# Reading a nanobody interface on a bacterial plasmid stabilization protein

The starting design is a nanobody (VHH) that sits against a mostly helical face of its target, a bacterial plasmid stabilization protein. Its CDR2 loop covers an aromatic patch, while CDR1 and CDR3 meet the neighbouring stretch of helix.

Target sequence: MKARFIAPASLEPDEAVTYYEHQLPGLGYRFFRETSISIERILFMPDAWPKVGERTRRCMLKGFPYALFYVQEQQEILVTAVAHLHRDPEHYRNRIE

Starting nanobody: EVQVVESGGGLVQPGGSLRLSCAASGFDISSYSWAMGWYRQAPGNQHERVAIIFFNGFALYPDSVKGRFTISRDNAKNTGYLQMNSLKSEDTAVYYCAAENVLDEDLLYWGQGTQVTVSS

The predicted pose of the binder on its target:
């Protein structure tokens, strides 16, 4: 089973990484690492994470106030958003099925 | 097996430019689990990361090279690049490309290094 990002979701980490790297050198790298680890957690147990829509699930990043939003397609996980938990949900709301 | 091979080093005058290449094999440089970095080491110094590019094309730089160095990649060729502009004598070092597995910090694969010399 593979993971893939839709185009908007693939770009969403950039602002977070920039912010965290300015807070502490290396922290932006750790954000990308936690993103990758969270994808592996999803791939291991795709059904273990809470639903937030009819088929969309949310996996929280450990140590950051961010979540991965995803749907399970036939043979892949499709990441539909990488978003801050406490910021404007309007930015990704129409991607929640 | 994961391998990276650098090329493009040489002698350049202060204020000049060089472009380094990093040919990658054994992994996909656009995979979310891998990053490609450039490091340098001058005699007597520790390695310094001067650029890293992530799966989505986003790049980070330390202040010492920000605005002068640009990391990029060509996914079709599985090759990364480091464009170095406005070179200074303190940029003289051996430059290494590295493949970094972001899931496991112990999985770091280095190239052989390429010498960059900036002399007036």
């Amino acid at each position: 089973m593979k993971a893939r990002f839709i185009a908007p979701a693939s770009l969403e980490p950039d602002e977070a990484v920039t912010y965290y790297e300015h807070q502490l050198p290396g922290l932006g790298y750790r954000f990308f690492r936690e993103t990758s680890i969270s994808i592996e957690r999803i791939l291991f147990m795709p059904d273990a994470w809470p639903k937030v829509g009819e088929r969309t699930r949310r996996c929280m990043l450990k140590g950051f106030p961010y979540a991965l939003f995803y749907v399970q397609e036939q043979q892949e996980i499709l990441v539909t958003a990488v978003a801050h938990l406490h910021r404007d949900p309007e930015h990704y709301r129409n991607r929640i099925e | 097996e994961v391998q990276v091979v650098e090329s493009g080093g040489g002698l350049v005058q202060p204020g000049g430019s060089l472009r380094l290449s990093c040919a990658a094999s054994g992994f996909d440089i656009s995979s979310y689990s891998w990053a490609m970095g450039w490091y340098r080491q001058a005699p007597g110094n520790q390695h310094e990361r001067v650029a890293i590019i992530f799966f989505n094309g986003f790049a980070l730089y330390p202040d010492s090279v920000k605005g002068r160095f640009t990391i990029s990649r060509d996914n079709a060729k599985n090759t990364g690049y480091l464009q170095m502009n406005s070179l200074k004598s303190e940029d003289t070092a051996v430059y290494y490309c590295a493949a970094e597995n972001v899931l496991d910090e112990d999985l770091l694969y280095w190239g052989q290094g390429t010498q960059v010399t900036v002399s007036s």

Residues are numbered sequentially along each chain, not by an antibody scheme. The patch centres on target Tyr29 and Phe32, and the binder covers it with Ile52, Phe54, Phe55 and Phe58. Around it, binder Asn56 hydrogen-bonds to target Ser10 and Asp14, binder Glu105 pairs with target Arg33, and binder Tyr32 reaches target Ser36 and Glu40.

Every structure and outcome here is a computed prediction, not a measurement.

## Variant 1

In the binder's CDR2, Ile52 rests against target Tyr29, and Phe58 covers target Asp14, Val17 and Phe32. What does Ile52→Leu/Phe58→Asn do?

Prediction: The modelled interaction gets weaker, and the starting design remains the current lead. The variant cannot be placed reliably, so its contacts are unknown. Trading a broad ring for a small amide plausibly loses nonpolar contact, though leucine's different branching may also matter.

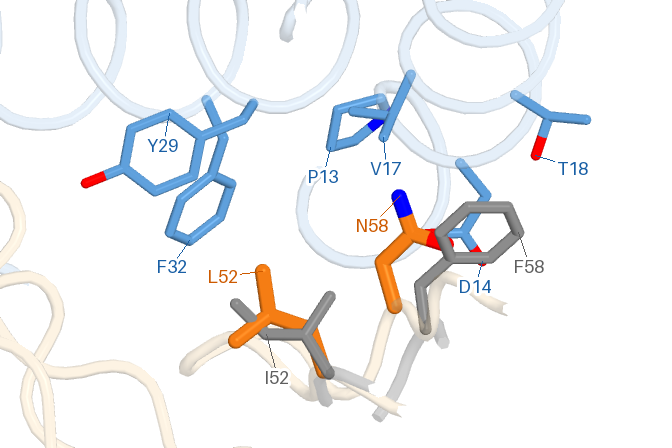
Phe58→Asn/Ile52→Leu, with old side chains gray, new ones orange, and target Pro13, Asp14, Val17, Thr18, Tyr29 and Phe32 blue. These views use one predicted model apiece and draw its polar contacts as dashes; the text counts only contacts that most of the models share.

## Variant 2

Binder Phe54 in CDR2 touches target Tyr29 and Phe32, while Leu103 in CDR3 lies along target Ser36, Ile37 and Glu40. How does Phe54→Tyr/Leu103→Gly fare?

Prediction: The pair weakens the modelled interaction and is dropped. No dependable arrangement emerges. Glycine removes a side chain and may loosen the loop, and the added hydroxyl could be awkward to bury.

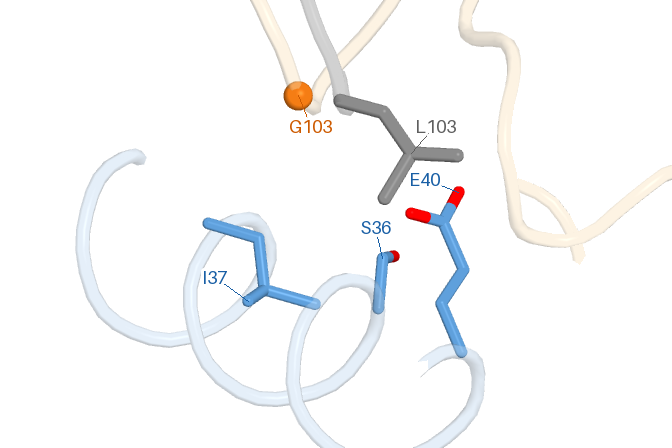
Leu103→Gly beside target Ser36, Ile37 and Glu40.

## Variant 3

Binder Ile52 touches target Tyr29, and Asn56 in CDR2 contacts target Phe32 while hydrogen-bonding to Asp14 and the Ser10 backbone. In CDR3, Glu105 forms a salt bridge with target Arg33. What follows from Ile52→Met/Asn56→Met/Glu105→Trp?

Prediction: The result is a weaker modelled interaction, so the lead stands. The binder's position is uncertain, but methionine cannot reproduce the amide's hydrogen bonds and tryptophan has no charge to offer arginine. Either loss could contribute.

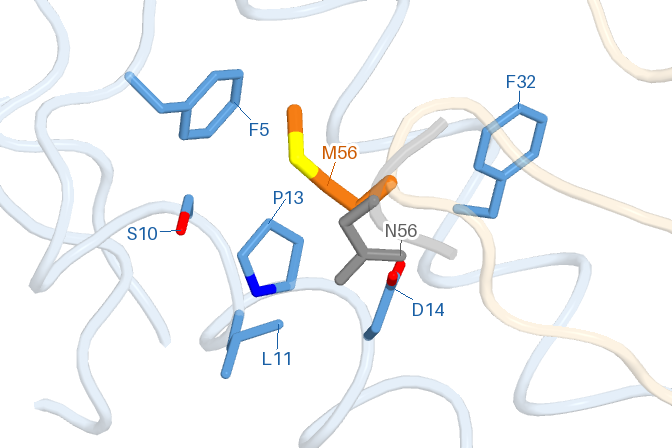
Asn56→Met among target Phe5, Ser10, Leu11, Pro13, Asp14 and Phe32.

## Variant 4

Binder Phe58 lies over target Asp14, Val17 and Phe32, and its CDR2 neighbour Leu60 meets target Val17 and Glu21. What is the effect of Phe58→Trp/Leu60→Tyr?

Prediction: The modelled interaction weakens, and neither replacement is kept. Without a trustworthy structure, one can only suggest that two enlarged side chains crowd each other near target Val17.

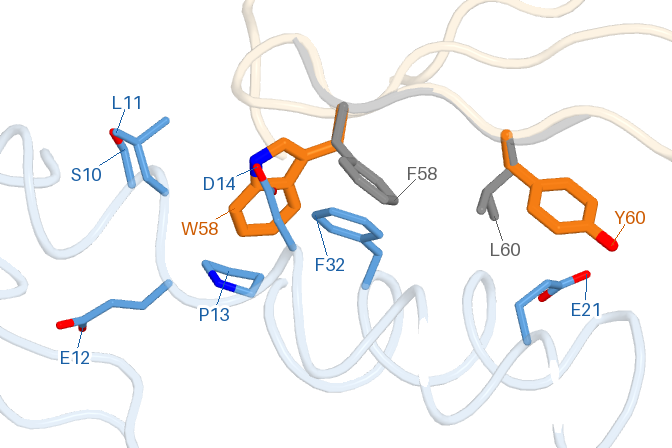
Phe58→Trp/Leu60→Tyr laid onto the earlier design's pose, near target Ser10, Pro13, Asp14, Glu21 and Phe32.

## Variant 5

Binder Ser33 in CDR1 only grazes target Ser36, and binder Phe58 covers target Asp14, Val17 and Phe32. What does Ser33→Arg/Phe58→Tyr do?

Prediction: The modelled interaction gets stronger, and this variant becomes the current lead. Binder Arg33 forms a salt bridge with target Glu40. Tyr58 preserves the ring's contacts and adds a hydrogen bond to target Thr18, while the backbone of binder Leu103 gains one to target Arg33. Both replacements seem to add polar partners without sacrificing packing, but their shares cannot be separated.

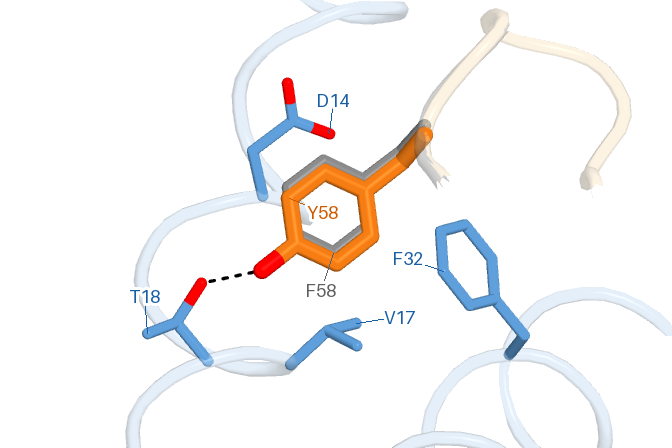
Phe58→Tyr with target Asp14, Val17, Thr18 and Phe32.

## Variant 6

Binder Asp28 in CDR1 has no lasting contact with the target. How does Asp28→Thr fare?

Prediction: The modelled interaction is about the same, and the lead keeps aspartate. Threonine finds no steady partner either, which probably explains why removing the charge matters little.

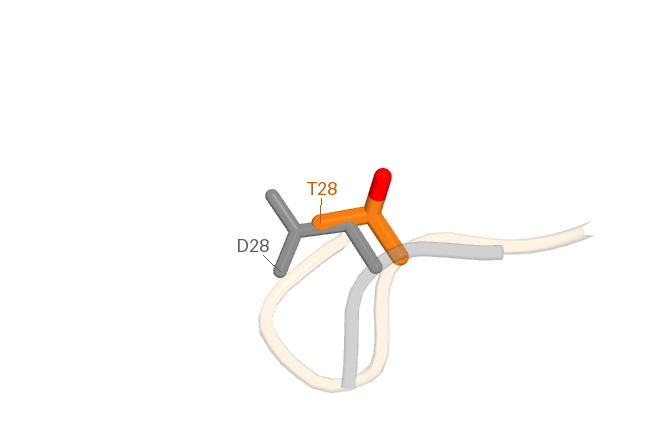
Asp28→Thr, with no target residue close enough to draw.

## Variant 7

Binder Asn56 hydrogen-bonds to target Ser10 and Asp14 and touches Phe32. In CDR3, Glu100 hydrogen-bonds to target Tyr29, and Glu105 pairs with target Arg33. What comes of Asn56→His/Glu100→Val/Glu105→Tyr?

Prediction: The modelled interaction becomes far weaker, and the variant is discarded. It has no reliable placement. Disturbing several polar pairings at once is a likely cause, though no single replacement can be blamed.

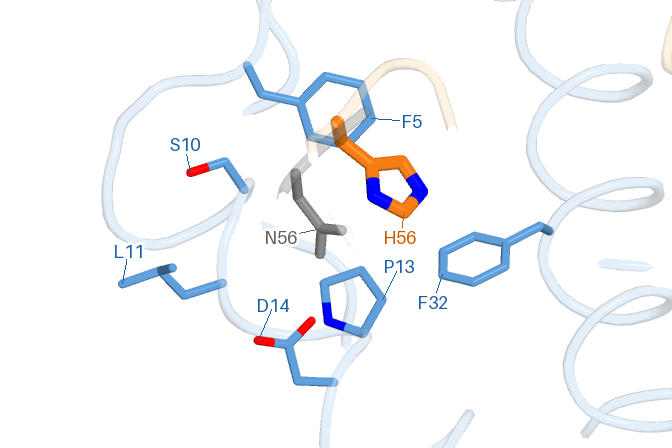
Asn56→His near target Phe5, Ser10, Asp14 and Phe32.

## Variant 8

Binder Met36 in CDR1 makes no consistent target contact. What does Met36→Leu change?

Prediction: The modelled interaction holds roughly level, so methionine stays. Leucine also makes no regular contact. The backbone hydrogen bond from binder Leu103 to target Arg33 disappears, suggesting that it contributes little.

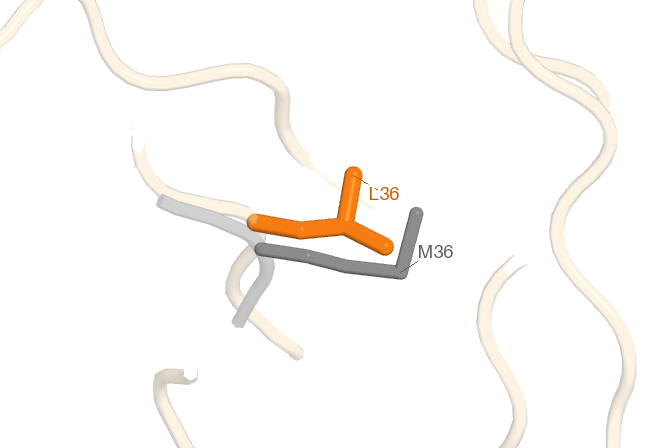
Met36→Leu, with no target residue near enough to show.

## Variant 9

In the current lead, Val102 of CDR3 hydrogen-bonds through its backbone to target Arg33. What happens with Val102→Leu?

Prediction: The modelled interaction gets far stronger, making this the new lead. Leu102 retains the backbone bond and nestles against target Tyr29, Phe32 and Ser36. This lone replacement earns the credit, probably because the extra carbon lets a nonpolar side chain reach across the aromatic patch.

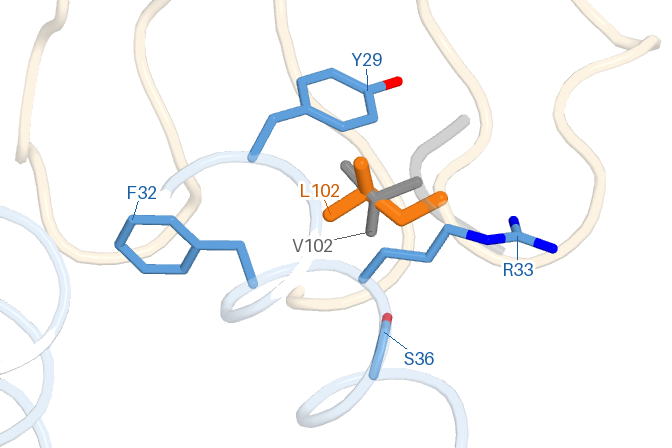
Val102→Leu beside target Tyr29, Phe32, Arg33 and Ser36.

## Variant 10

Binder Tyr32 in CDR1 lies against target Ser36, Ile39 and Glu40, hydrogen-bonding to Glu40 and, through its backbone, to Ser36. Binder Arg33 pairs with target Glu40, and binder Tyr58 bonds to target Thr18 while covering Asp14, Val17 and Phe32. How does Tyr32→Gln/Arg33→Tyr/Tyr58→His fare?

Prediction: A far weaker modelled interaction leaves the lead unchanged. Gln32 keeps only the backbone bond. Tyr33 touches target Ile39 and Glu40, with a hydrogen bond replacing the salt bridge. His58 retains the ring contacts but bonds to target Asp14 instead of Thr18, and binder Leu102 loses touch with target Ser36. The new contacts apparently cannot make up for those lost.

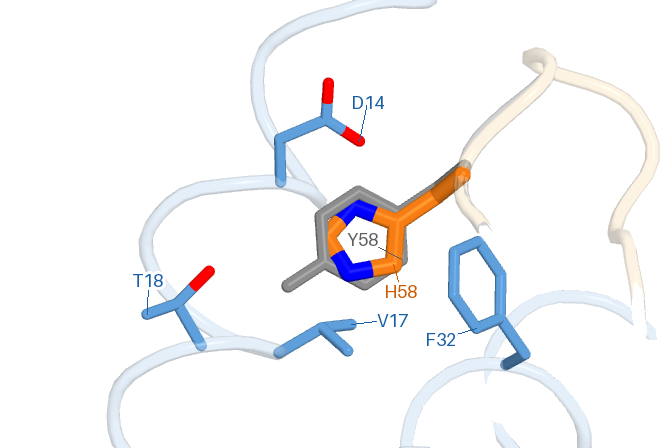
Tyr58→His with target Asp14, Val17, Thr18 and Phe32.

## Variant 11

Binder Leu103 rests on target Ser36, Ile37 and Glu40, whereas Asp28 in CDR1 and Leu108 in CDR3 have no steady target partners. What does Asp28→Thr/Leu103→Asn/Leu108→Val do?

Prediction: The modelled interaction strengthens, and all three replacements enter the current lead. Asn103 stays against target Ser36 and hydrogen-bonds to it and to the backbone of target Ile37. Thr28 and Val108 make no lasting contact. An amide suited to this partly polar surface is the likeliest explanation, although Asn103 is not tested alone.

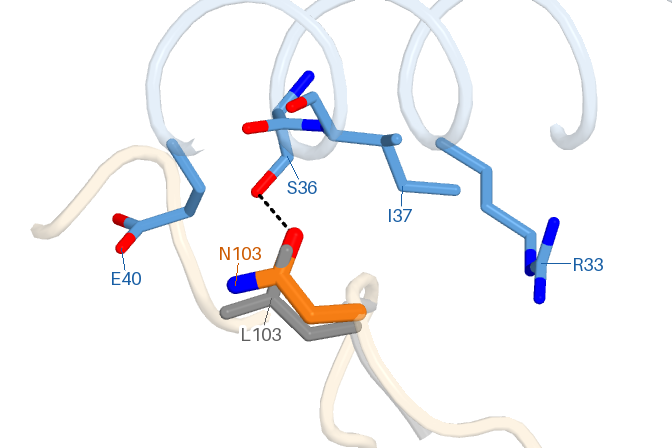
Leu103→Asn near target Arg33, Ser36, Ile37 and Glu40.

## Variant 12

Binder Asn56 bonds to target Ser10 and Asp14 beside Phe32, and binder Leu102 now contacts target Tyr29 and Phe32. What follows from Asn56→Val/Leu102→Gln?

Prediction: The modelled interaction is much weaker, and the lead stands. No convincing complex is predicted. Both sites may be mismatched, since valine's side chain cannot hydrogen-bond and glutamine brings a polar group to the aromatic patch.

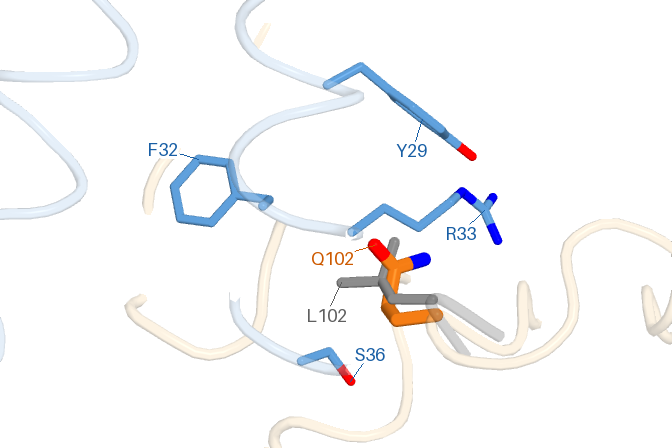
Leu102→Gln with target Tyr29, Phe32, Arg33 and Ser36.

## Variant 13

Binder Leu102 sits against target Tyr29 and Phe32. With Asn103 now next to it, what does Leu102→Val do?

Prediction: The reversal makes the modelled interaction far weaker, so leucine stays. Val102 touches target Phe32 and Arg33, with a backbone bond to the latter, but misses Tyr29. Binder Tyr32 loses its backbone bond to target Ser36, binder Asn103 its bond to target Ile37, and binder Glu105 its packing against target Arg33. Leucine's reach appears to help seat the surrounding interface.

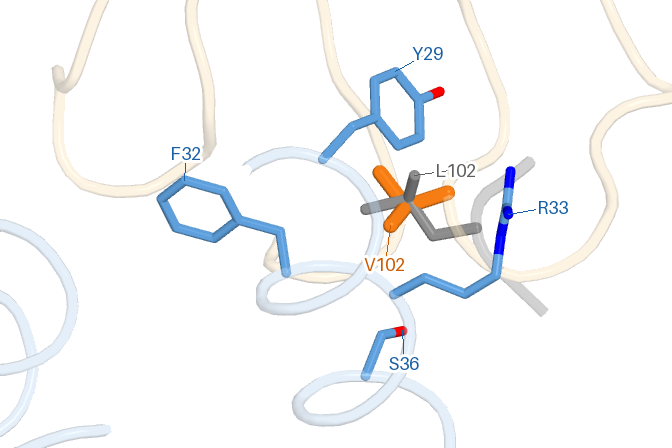
Leu102→Val beside target Tyr29, Phe32, Arg33 and Ser36.

## Variant 14

Binder Glu105 lies alongside target Arg33 and forms a salt bridge with it. How does Glu105→Asp fare?

Prediction: The modelled interaction is essentially unchanged, and glutamate remains in the lead. The shorter Asp105 gives up the packing but keeps the salt bridge, suggesting that charge matters more than length here.

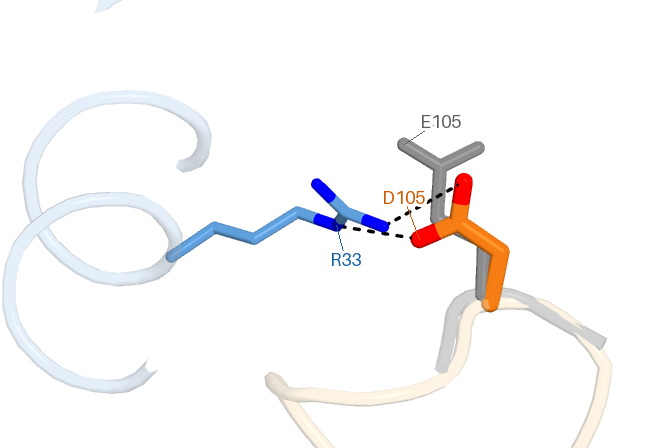
Glu105→Asp with target Arg33.

## Variant 15

Binder Tyr32 now touches target Ala3, Phe5, Ser36 and Ile39, with hydrogen bonds to Ser36 and Glu40. Binder Phe54 and Leu102 both meet target Tyr29 and Phe32. What comes of Tyr32→Asn/Phe54→Met/Leu102→Tyr?

Prediction: The modelled interaction weakens greatly, and the variant is set aside. Asn32 keeps only the bond to target Glu40. Met54 and Tyr102 still meet both target rings, and Tyr102 also reaches target Arg33 and Ser36.

Elsewhere, binder Ala35 and Leu60 gain contact with target Tyr29, and Leu60 with target Val17. Yet binder Phe55, Asn56 and Tyr58 lose their links to target Phe5, Ser10 and Phe32, respectively. Losing a ring in CDR1 while adding one in CDR3 may shift the whole binder.

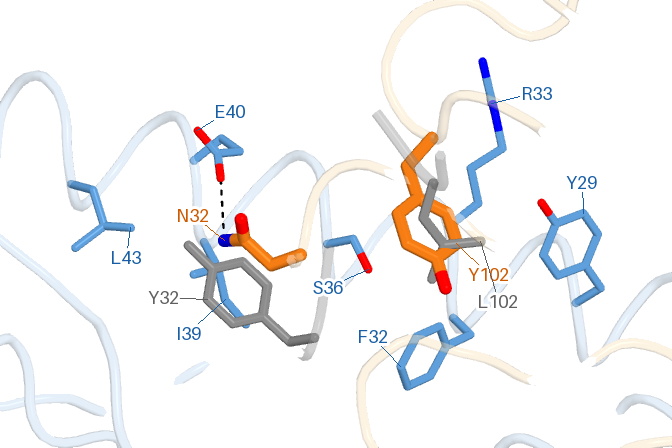
Leu102→Tyr/Tyr32→Asn among target Tyr29, Phe32, Arg33, Ser36, Ile39, Glu40 and Leu43.

## Variant 16

Binder Ile52 touches target Tyr29, binder Phe54 spans target Tyr29 and Phe32, and binder Glu105 pairs with target Arg33. What does Ile52→Phe/Phe54→Gly/Glu105→Gln do?

Prediction: The modelled interaction gets far weaker, and the lead is retained. The structure is too uncertain to assign contacts. Glycine probably leaves a gap that Phe52 cannot fill, and neutral glutamine cannot form the salt bridge.

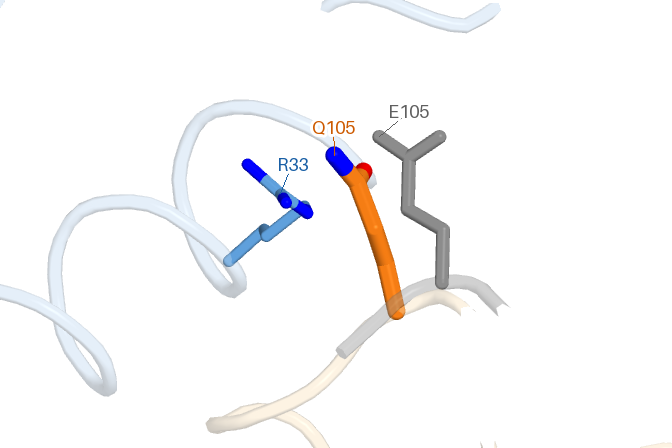
Glu105→Gln laid onto the earlier design's pose, beside target Arg33.

## What the predictions favor

The best design is variant 11, with a confidently predicted interface and a far stronger modelled interaction than the start. It carries Asp28→Thr/Ser33→Arg/Phe58→Tyr/Val102→Leu/Leu103→Asn/Leu108→Val.

Final nanobody: EVQVVESGGGLVQPGGSLRLSCAASGFTISSYRWAMGWYRQAPGNQHERVAIIFFNGYALYPDSVKGRFTISRDNAKNTGYLQMNSLKSEDTAVYYCAAENLNDEDLVYWGQGTQVTVSS

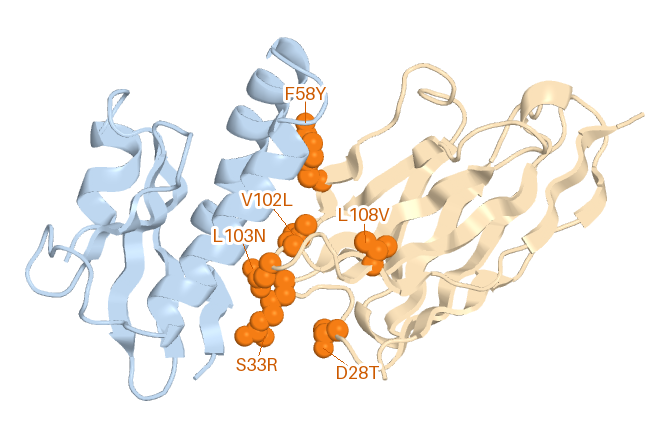
The final complex, with the target pale blue, the binder pale orange and side chains that differ from the start as orange spheres.

The predictions favor well-fitted nonpolar cover for target Tyr29 and Phe32. Leucine at binder position 102 has the clearest support, and it shares the patch with binder Ile52, Phe54, Phe55 and Tyr58, whose hydroxyl also reaches target Thr18.

Around that core, they favor matched polar partners. These are an amide at binder 56 for target Ser10 and Asp14, another at 103 for target Ser36 and Ile37, and glutamate at 100 for target Tyr29. Either acid serves at binder 105 opposite target Arg33, while binder Tyr32 and Arg33 engage target Glu40. Binder positions 28 and 36 tolerate the replacements tried.

The predictions argue against shortening Leu102 to valine. Less certainly, because those replacements come in groups, they also argue against removing the rings at binder 32, 54 or 58, replacing Asn56, neutralizing Glu105, enlarging 58 and 60 together, or placing glutamine or tyrosine at 102.